# Antibody Fv design against a KTSC domain-containing protein

The target was a KTSC domain-containing protein from Alphaproteobacteria, possibly a single domain of it: MVWLDSEAIARAEYDGEDATLFIWFRGNERPYAYYAVPEEIFHALCEAESKGRFVQEHIIDRYQYAPP

The starting binder was an antibody Fv: VH: EVQLVESGGGLVQPDGSLRLSCAVSGYSDFSSLALNWIRQAPGKGLEWVASVTMAGILLYNPSVKGRITISRDDSKNTFYLQMNSLRAEDTAVYYCARNDGPGRGLAMDVWGQGTLVTVSS VL: DIQLTQSPSSLSASVGDRVTITCRASQSLSRHGYEFLNWYQQKPGKAPKLLIYAADNLESGVPSRFSGSGSGTDFTLTISSLQPEDFATYYCQQYKKLRLTFGQGTKVEIK

In silico complex, binder last:
């Protein structure tokens, strides 16, 4: 679980065993669950200058998910 | 309306090879389509074989890794399942099935009719 | 790997009966309030058909007599009043782990 310094994203958690990326957007109590996400994508999210832009460009519309 | 049609099944000798096709029609954005291959041996249950995700990531059941390869041809809107070193245990009906939209997890909402692969003794 | 065990393996029932099928997972299918389990129906000679996704969400076009419930390791598919078209085999499927697995199936037959 990682707390992110981002206006759009409050925190992220990556479950390496299940390859599932959980993203809590600000204003949501429950996360989106993104499936079959490579671990290097999670690491890149954590290092991105803009977490919100990273998610828009590399995660949204790229992975199957369950909404909160 | 999205439709999936499998083809390429048939009788094959042990240690032989076969390529299955899954043709997609119905105006989907093929390049972002997530697809799964599921098989069912006669009188048995369902077993996951391989998938390609929306991101193009290839996933394989460990039981078939190294013998089975999934691929796609975007110009023909077709996915392929290349099957090598076939054994009697590979005898099954092979289905392709897509995941419904990104917001539905990994639910498989559209399935083809299946194609039978028989590996002779 | 996550094993799914369905109970019963088969059952005989009459039209109008309430039918309950269980699916037990070898590990929890829950995370952050999500249940990573789907249900499918398969009639002889046909491909499986999605009934329920994420444990309790009814797929569009599926009759309301079907419902799903459960969490963690124990899940239930219920048919409130069995109809002639419901005689089929039912499978649960987990997607918590990348290696997708199905239950062994429950065959519902006419009594």
């Amino acid at each position: 679980m990682v707390w992110l310094d981002s206006e759009a994203i409050a925190r992220a958690e990556y479950d390496g065993e299940d390859a599932t990326l959980f993203i809590w957007f600000r204003g949501n109590e429950r996360p989106y669950a993104y499936y079959a996400v490579p671990e290097e994508i999670f690491h890149a999210l954590c290092e991105a200058e803009s977490k919100g832009r990273f998610v828009q460009e590399h995660i949204i519309d790229r992975y199957q998910y369950a909404p909160p | 309306e999205v439709q999936l049609v499998e083809s390429g099944g048939g009788l094959v000798q042990p240690d032989g090879s076969l390529r299955l096709s899954c043709a997609v029609s119905g105006y989907s954005d093929f390049s972002s389509l997530a697809l799964n291959w599921i098989r069912q041996a006669p009188g048995k249950g369902l077993e996951w074989v391989a998938s390609v995700t929306m991101a193009g990531i290839l996933l394989y059941n460990p039981s078939v890794k190294g013998r089975i390869t999934i691929s796609r041809d975007d110009s023909k809107n077709t996915f392929y399942l290349q099957m090598n070193s076939l054994r009697a245990e590979d005898t099954a009906v092979y289905y392709c099935a897509r995941n419904d939209g990104p917001g539905r997890g990994l639910a498989m909402d559209v399935w083809g009719q299946g194609t039978l692969v028989t590996v002779s003794s | 790997d996550i094993q799914l065990t369905q109970s019963p393996s088969s059952l005989s029932a009459s039209v109008g009966d309430r039918v309950t099928i269980t699916c037990r997972a070898s590990q929890s299918l829950s995370r952050h309030g999500y249940e990573f389990l789907n249900w499918y129906q398969q009639k002889p000679g046909k491909a499986p058909k999605l009934l329920i996704y994420a444990a309790d969400n009814l797929e569009s076009g599926v009759p309301s007599r079907f419902s799903g419930s459960g969490s963690g390791t124990d899940f239930t598919l219920t048919i409130s009043s069995l109809q002639p078209e419901d005689f089929a085999t039912y499978y649960c499927q987990q997607y918590k782990k990348l290696r997708l697995t199905f239950g062994q199936g429950t065959k519902v037959e006419i009594k």

Binder residues carry H: for the heavy chain or L: for the light chain, target residues have no prefix, and numbering is sequential along each chain. All structures and binding outcomes here were predicted by computer, and none was measured.

The site spanned a strand surface bearing Phe22, Trp24, Ala33 and Tyr35, an acidic patch of Glu13, Asp15, Glu17 and Asp18, and the C-terminal stretch from Asp61 to Pro68. In the starting model, the light chain covered the strands and met the acids with L:Arg31, L:Lys96 and L:Lys97. CDR-H2 and CDR-H3 lay along the C-terminal stretch. Each step was made on the best design so far, called the working design, and compared with it.

## Step 1: H:Asn99→His, H:Gly105→Met and L:Arg31→Phe

These replacements in CDR-H3 and CDR-L1 were predicted to weaken binding greatly and were dropped. H:Asn99 had rested against Gln64, while the H:Gly105 backbone had hydrogen-bonded to Gln64 and Tyr65. L:Arg31 had formed salt bridges with Glu13 and Asp15 and touched Phe22. The variant could not be placed reliably, so its contacts were unknown. Losing a positive charge beside the acidic patch was one plausible cost.

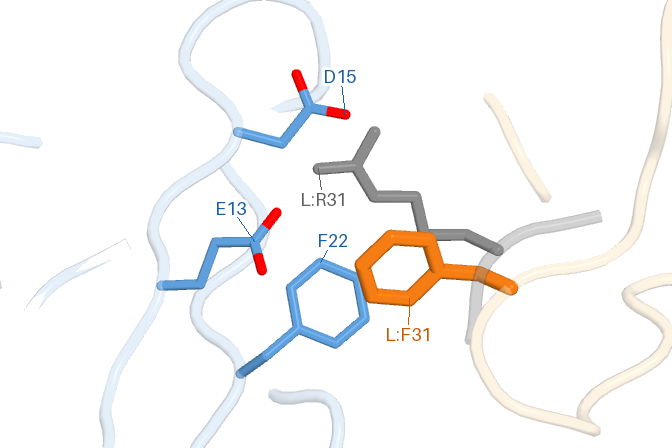
L:Arg31→Phe beside Glu13, Asp15 and Phe22, with the old side chain gray, the new one orange and target residues blue. The close-ups each come from a single predicted structure, whose polar contacts are dashed; some don't hold up in repeat predictions, and the text doesn't count them.

## Step 2: H:Gly103→Tyr, L:Tyr34→Arg and L:Leu98→Arg

Predicted affinity decreased with this set, and the starting design stayed. H:Gly103 in CDR-H3 had only grazed the C-terminal stretch. L:Tyr34 in CDR-L1 had lain against Pro31, Ala33, Ala66 and Pro67, and L:Leu98 in CDR-L3 against Ala19 and Ala36. No dependable structure emerged, though these small nonpolar residues would seem poor partners for arginine's charge.

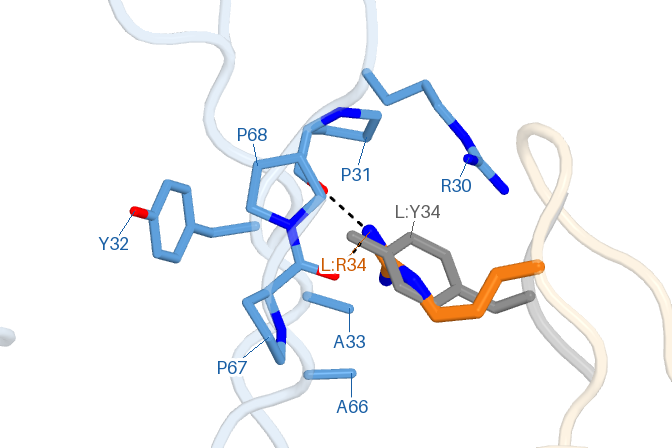
L:Tyr34→Arg with target residues including Pro31, Ala33, Ala66 and Pro67.

## Step 3: H:Gly105→Pro and L:Tyr34→His

This pair was predicted to boost binding greatly, and both replacements entered the working design. The smaller L:His34 kept tyrosine's hydrogen bond to the Pro31 backbone, lost those to Ala66 and Pro67, and nestled against Phe22, Ala33 and Ala66. H:Pro105, which has no backbone NH, gave up glycine's hydrogen bonds and only brushed Tyr65 and Ala66. The backbone bond from H:Pro102 to Tyr65 also disappeared. These changes, mostly losses, did not readily explain the gain.

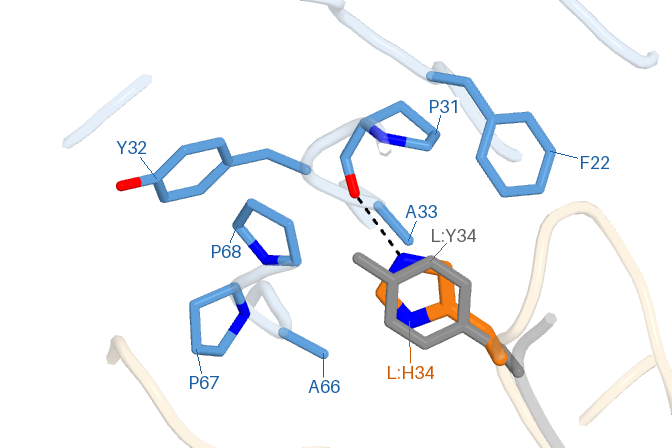
L:Tyr34→His with target residues including Phe22, Pro31, Ala33 and Ala66.

## Step 4: H:Ala55→Trp and H:Gly101→Asn

Computed binding went down sharply, and neither replacement was kept. In CDR-H2, H:Ala55 had bonded to the Arg62 backbone and touched Tyr63. Tryptophan packed against and hydrogen-bonded to both, while position H:101 in CDR-H3 remained at the fringe of Gln64. However, H:Met54 lost its packing with Gln64, as did H:Pro102 with Tyr65. The added bulk may have won local contacts by displacing its neighbours.

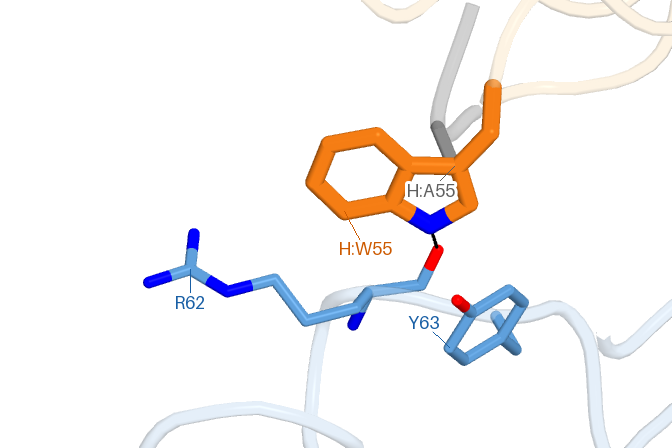
H:Ala55→Trp beside Arg62 and Tyr63.

## Step 5: H:Pro105→Gly and L:His34→Phe

Predicted affinity was essentially unchanged, so the working design retained H:Pro105 and L:His34. Glycine recovered its backbone bond with Tyr65. Phenylalanine exchanged histidine's hydrogen bond for broader packing that added Pro31, Tyr32 and Pro67.

This variant differed from the start only by L:Tyr34→Phe, yet it matched the working design. That suggested that removing the tyrosine hydroxyl was enough for a gain like that of step 3, with no need for proline.

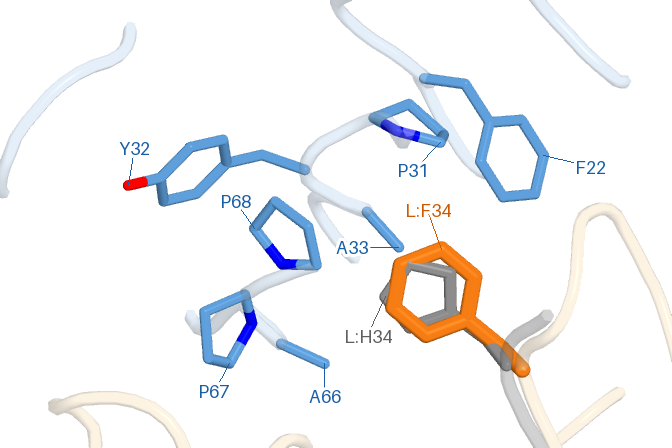
L:His34→Phe with target residues including Phe22, Pro31, Tyr32, Ala33 and Pro67.

## Step 6: H:Thr53→Ile, L:Lys96→Glu and L:Lys97→Arg

Together these were predicted to diminish binding severely, and they were discarded. In CDR-L3, L:Lys96 had formed a salt bridge with Asp18, and glutamate now put a like charge beside it. L:Lys97 had paired with Glu17 and Asp18, whereas arginine paired with Asp15 and Glu17. Position H:53 in CDR-H2 skimmed Ala36 before and after. Repulsion at Asp18 was a likely contributor, though it was not tested alone.

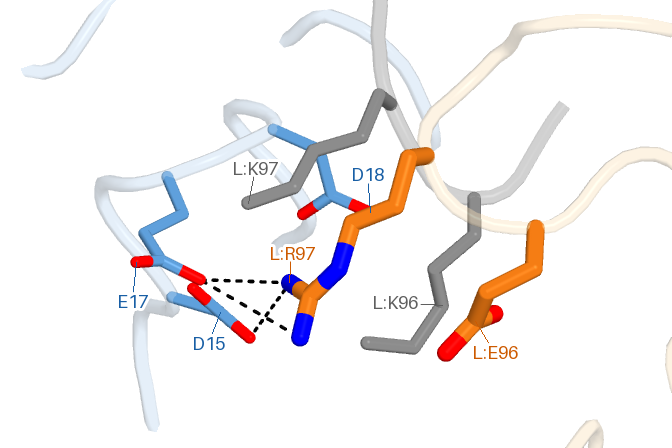
L:Lys97→Arg and L:Lys96→Glu beside Asp15, Glu17 and Asp18.

## Step 7: H:Asn99→Asp and H:Pro105→Leu

These CDR-H3 replacements were predicted to strengthen binding and were carried forward. Aspartate preserved asparagine's hydrogen bond to Gln64. Leucine reached Tyr35, Gln64, Tyr65 and Ala66, where proline had made little contact. Nearby, H:Met54 gained a backbone hydrogen bond to Gln64 and H:Leu59 met Tyr35, while L:Phe36 traded Tyr35 for Ala33. Fuller nonpolar packing could explain the gain, but the new charge at H:99 might also have contributed.

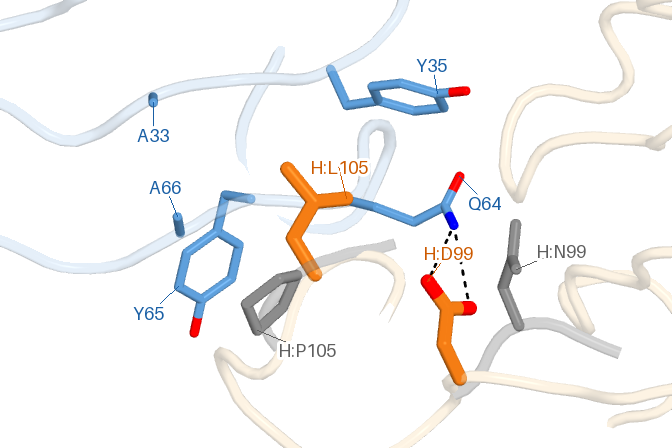
H:Pro105→Leu and H:Asn99→Asp with Ala33, Tyr35, Gln64, Tyr65 and Ala66.

## Step 8: H:Leu105→Phe and L:Lys97→Asn

Computed binding went down, leaving the working design as it was. Phenylalanine still met Tyr35 and Gln64, but touched Ala36 in place of Tyr65 and Ala66. Both H:Leu59 and H:Leu106 came off Tyr35. Neutral L:Asn97 offered a backbone hydrogen bond to Asp18 instead of salt bridges to Glu17 and Asp18. The lost charge, the rigid ring or both could have been responsible.

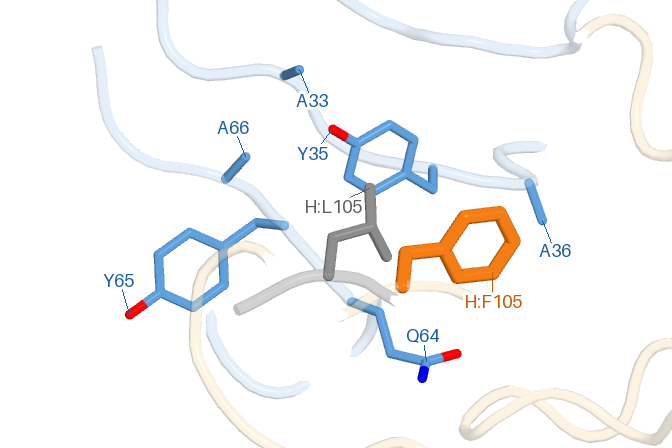
H:Leu105→Phe with target residues including Tyr35, Ala36, Gln64 and Tyr65.

## Step 9: H:Asp99→Ile and L:Lys97→His

Predicted affinity decreased steeply, and the pair was set aside. Isoleucine's side chain could not reproduce aspartate's hydrogen bond and scarcely reached Gln64. L:His97, probably mostly uncharged, hydrogen-bonded to Asp18 but lacked lysine's salt bridges. Poorer polar pairing at separate parts of the site may have added up.

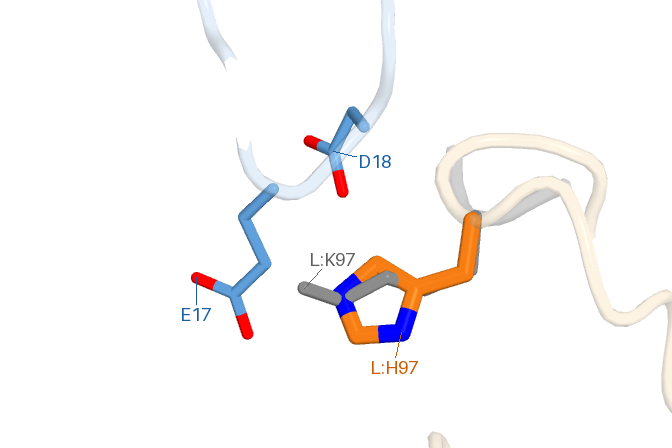
L:Lys97→His beside Glu17 and Asp18.

## Step 10: H:Ile57→Thr, H:Leu59→Ile and L:Leu100→Tyr

This combination was predicted to weaken binding substantially and was not adopted. In CDR-H2, H:Ile57 had leaned on Pro38 and H:Leu59 on Tyr35, while L:Leu100 in CDR-L3 had just reached Tyr35. None of the new residues held a steady contact, and H:Met54 lost its bond to Gln64. The original aliphatic shapes apparently fitted this edge of the site better.

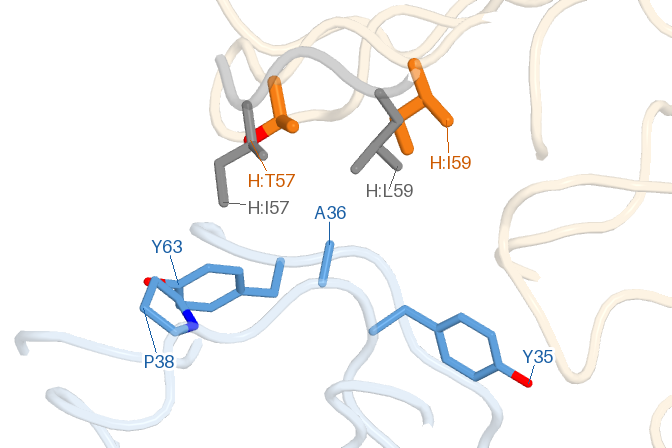
H:Ile57→Thr and H:Leu59→Ile with Tyr35, Ala36, Pro38 and Tyr63.

## Step 11: H:Arg104→Gln and L:Gly33→Pro

With these replacements computed binding went far down, so the working design stood. H:Arg104 in CDR-H3 had made only glancing contact with Tyr65, whereas the backbone of L:Gly33 in CDR-L1 had hydrogen-bonded to Arg30. The new complex was too uncertain to interpret. Proline may have prevented a loop shape that flexible glycine allowed.

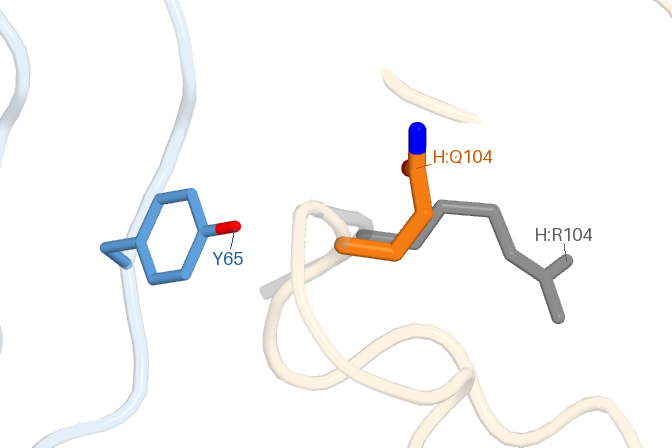
H:Arg104→Gln beside Tyr65.

## Step 12: H:Thr53→Leu, H:Gly103→Ala and L:Lys97→Gly

These changes were predicted to diminish binding and were left behind. H:Leu53 settled against Tyr35 and Gln64, which threonine had hardly reached, and H:Ala103 stayed peripheral. L:Gly97 made a backbone hydrogen bond to Tyr35 but had no charge for Glu17 and Asp18. H:Ile57 also left Pro38, and H:Leu59 left Tyr35. These losses presumably outweighed the new packing.

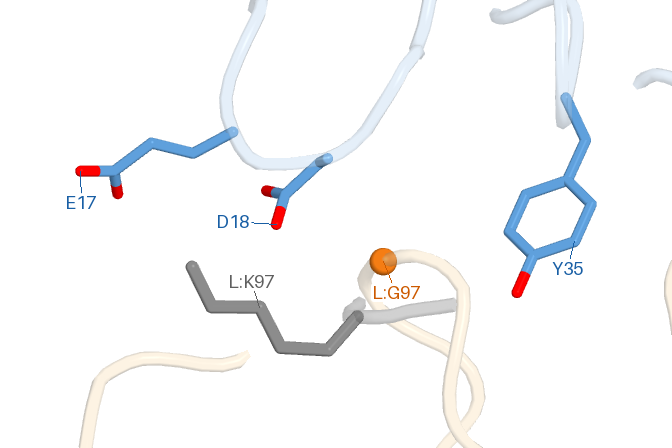
L:Lys97→Gly with Glu17, Asp18 and Tyr35.

## Step 13: H:Met54→Tyr, H:Ile57→Tyr and H:Leu105→Phe

Predicted affinity decreased greatly with these aromatic replacements, and none was retained. H:Met54 had lain along Asp61, Arg62 and Gln64, H:Ile57 against Pro38, and H:Leu105 between Tyr35 and the C-terminal stretch. Larger, stiffer rings may have crowded these surfaces, but there was no trustworthy arrangement in which to check this.

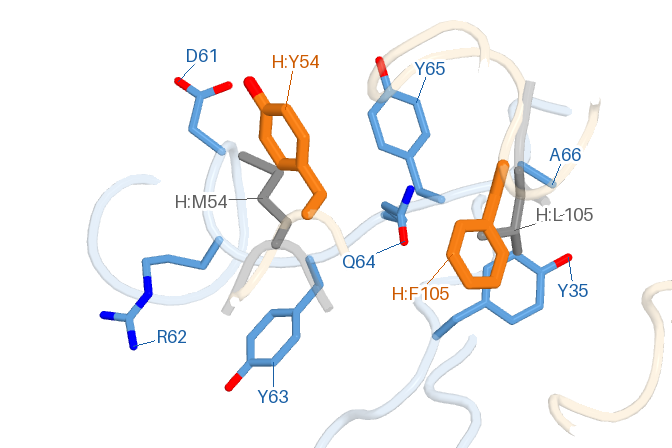
H:Leu105→Phe and H:Met54→Tyr with Tyr35 and the stretch from Asp61 to Ala66.

## Step 14: H:Ser32→Lys, H:Leu105→Gly and L:Phe36→Asp

Computed binding went up, and all three replacements joined the working design. In CDR-L1, L:Phe36 had touched Phe22 and Ala33, while aspartate instead packed against Tyr35 and hydrogen-bonded to it. H:Gly105 exchanged leucine's packing for a backbone bond with Tyr65, and H:Arg104 gained one too. H:Lys32 in CDR-H1 just reached Asp61, where serine had made no lasting contact.

The salt bridges from L:Arg31 to Glu13 and from L:Lys96 to Asp18 were lost. A carboxylate suited to the Tyr35 hydroxyl, together with backbone pairing at Tyr65, may have more than compensated, although no replacement could be credited alone.

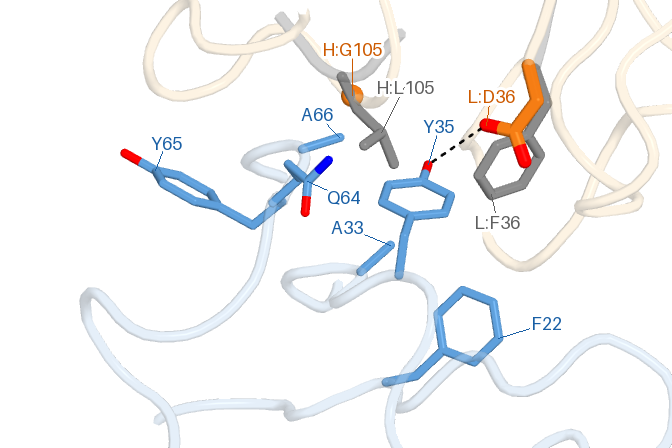
H:Leu105→Gly and L:Phe36→Asp with target residues including Phe22, Ala33, Tyr35 and Tyr65.

## Step 15: L:His34→Phe and L:Asp36→Tyr

This CDR-L1 pair was predicted to weaken binding sharply and was rejected. L:Phe34 again gave up the Pro31 hydrogen bond for wider packing. L:Tyr36 still lay against Tyr35 but hydrogen-bonded to Thr20 instead, and L:Arg31 lost its hold on Thr20. Since L:Phe34 had been tolerated in step 5, the bulkier, uncharged residue at L:36 was the likelier cause, though the surrounding sequence had changed since then.

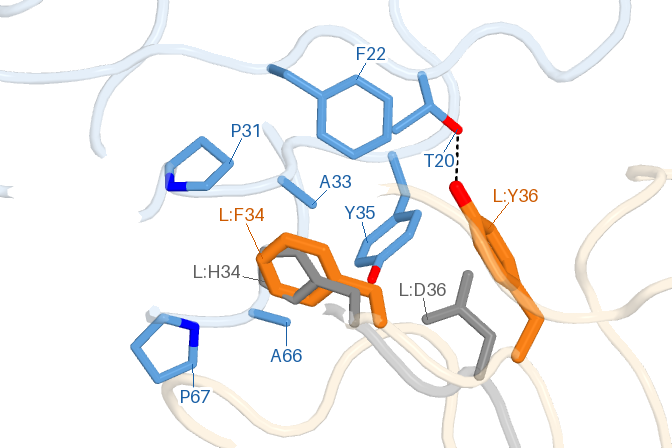
L:His34→Phe and L:Asp36→Tyr with target residues including Thr20, Phe22, Pro31 and Tyr35.

## The resulting design

The best design overall came from step 14: VH: EVQLVESGGGLVQPDGSLRLSCAVSGYSDFSKLALNWIRQAPGKGLEWVASVTMAGILLYNPSVKGRITISRDDSKNTFYLQMNSLRAEDTAVYYCARDDGPGRGLAMDVWGQGTLVTVSS VL: DIQLTQSPSSLSASVGDRVTITCRASQSLSRHGHEDLNWYQQKPGKAPKLLIYAADNLESGVPSRFSGSGSGTDFTLTISSLQPEDFATYYCQQYKKLRLTFGQGTKVEIK

It carried H:Ser32→Lys, H:Asn99→Asp, L:Tyr34→His and L:Phe36→Asp, with H:105 back at its original glycine. Its predicted affinity was far above that of the start, and its interface was modelled with confidence.

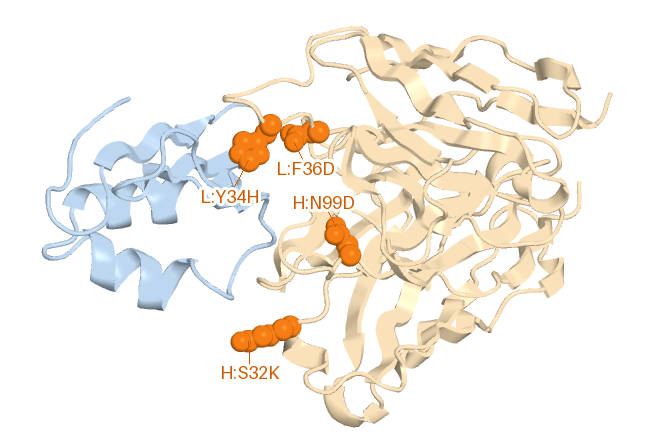
The whole final complex, with the target pale blue, the binder pale orange and side chains that differ from the start as orange spheres.

## What the target wanted from a binder

At the acidic patch, the predictions favored positive side chains, with L:Lys97 facing Glu17 and Asp18 and L:Arg31 facing Asp15. Every variant that replaced either had lower predicted affinity, although each carried other changes too.

Across the strands, they favored a ring without tyrosine's hydroxyl at L:34, alongside the unchanged L:His32 on Glu13, Phe22, Trp24 and Pro31. In the best design, Tyr35 had a short hydrogen-bond acceptor in L:Asp36 and packing from L:Tyr95 and H:Leu106.

Along the C-terminal stretch, they favored backbone pairing with Tyr65 through H:Arg104 and H:Gly105, though proline and leucine were also accommodated at H:105. The preferred designs kept a small polar residue at H:99, flexible H:Met54 along Arg62 to Gln64, small H:Ala55 on Tyr63 and aliphatic H:Ile57 on nearby Pro38.

Judged from combined replacements, the predictions argued against an acid facing Asp18, arginine on the alanine-rich surfaces, proline at L:33, tyrosine at L:36, and new aromatic bulk at the tested positions of CDR-H2 and CDR-H3.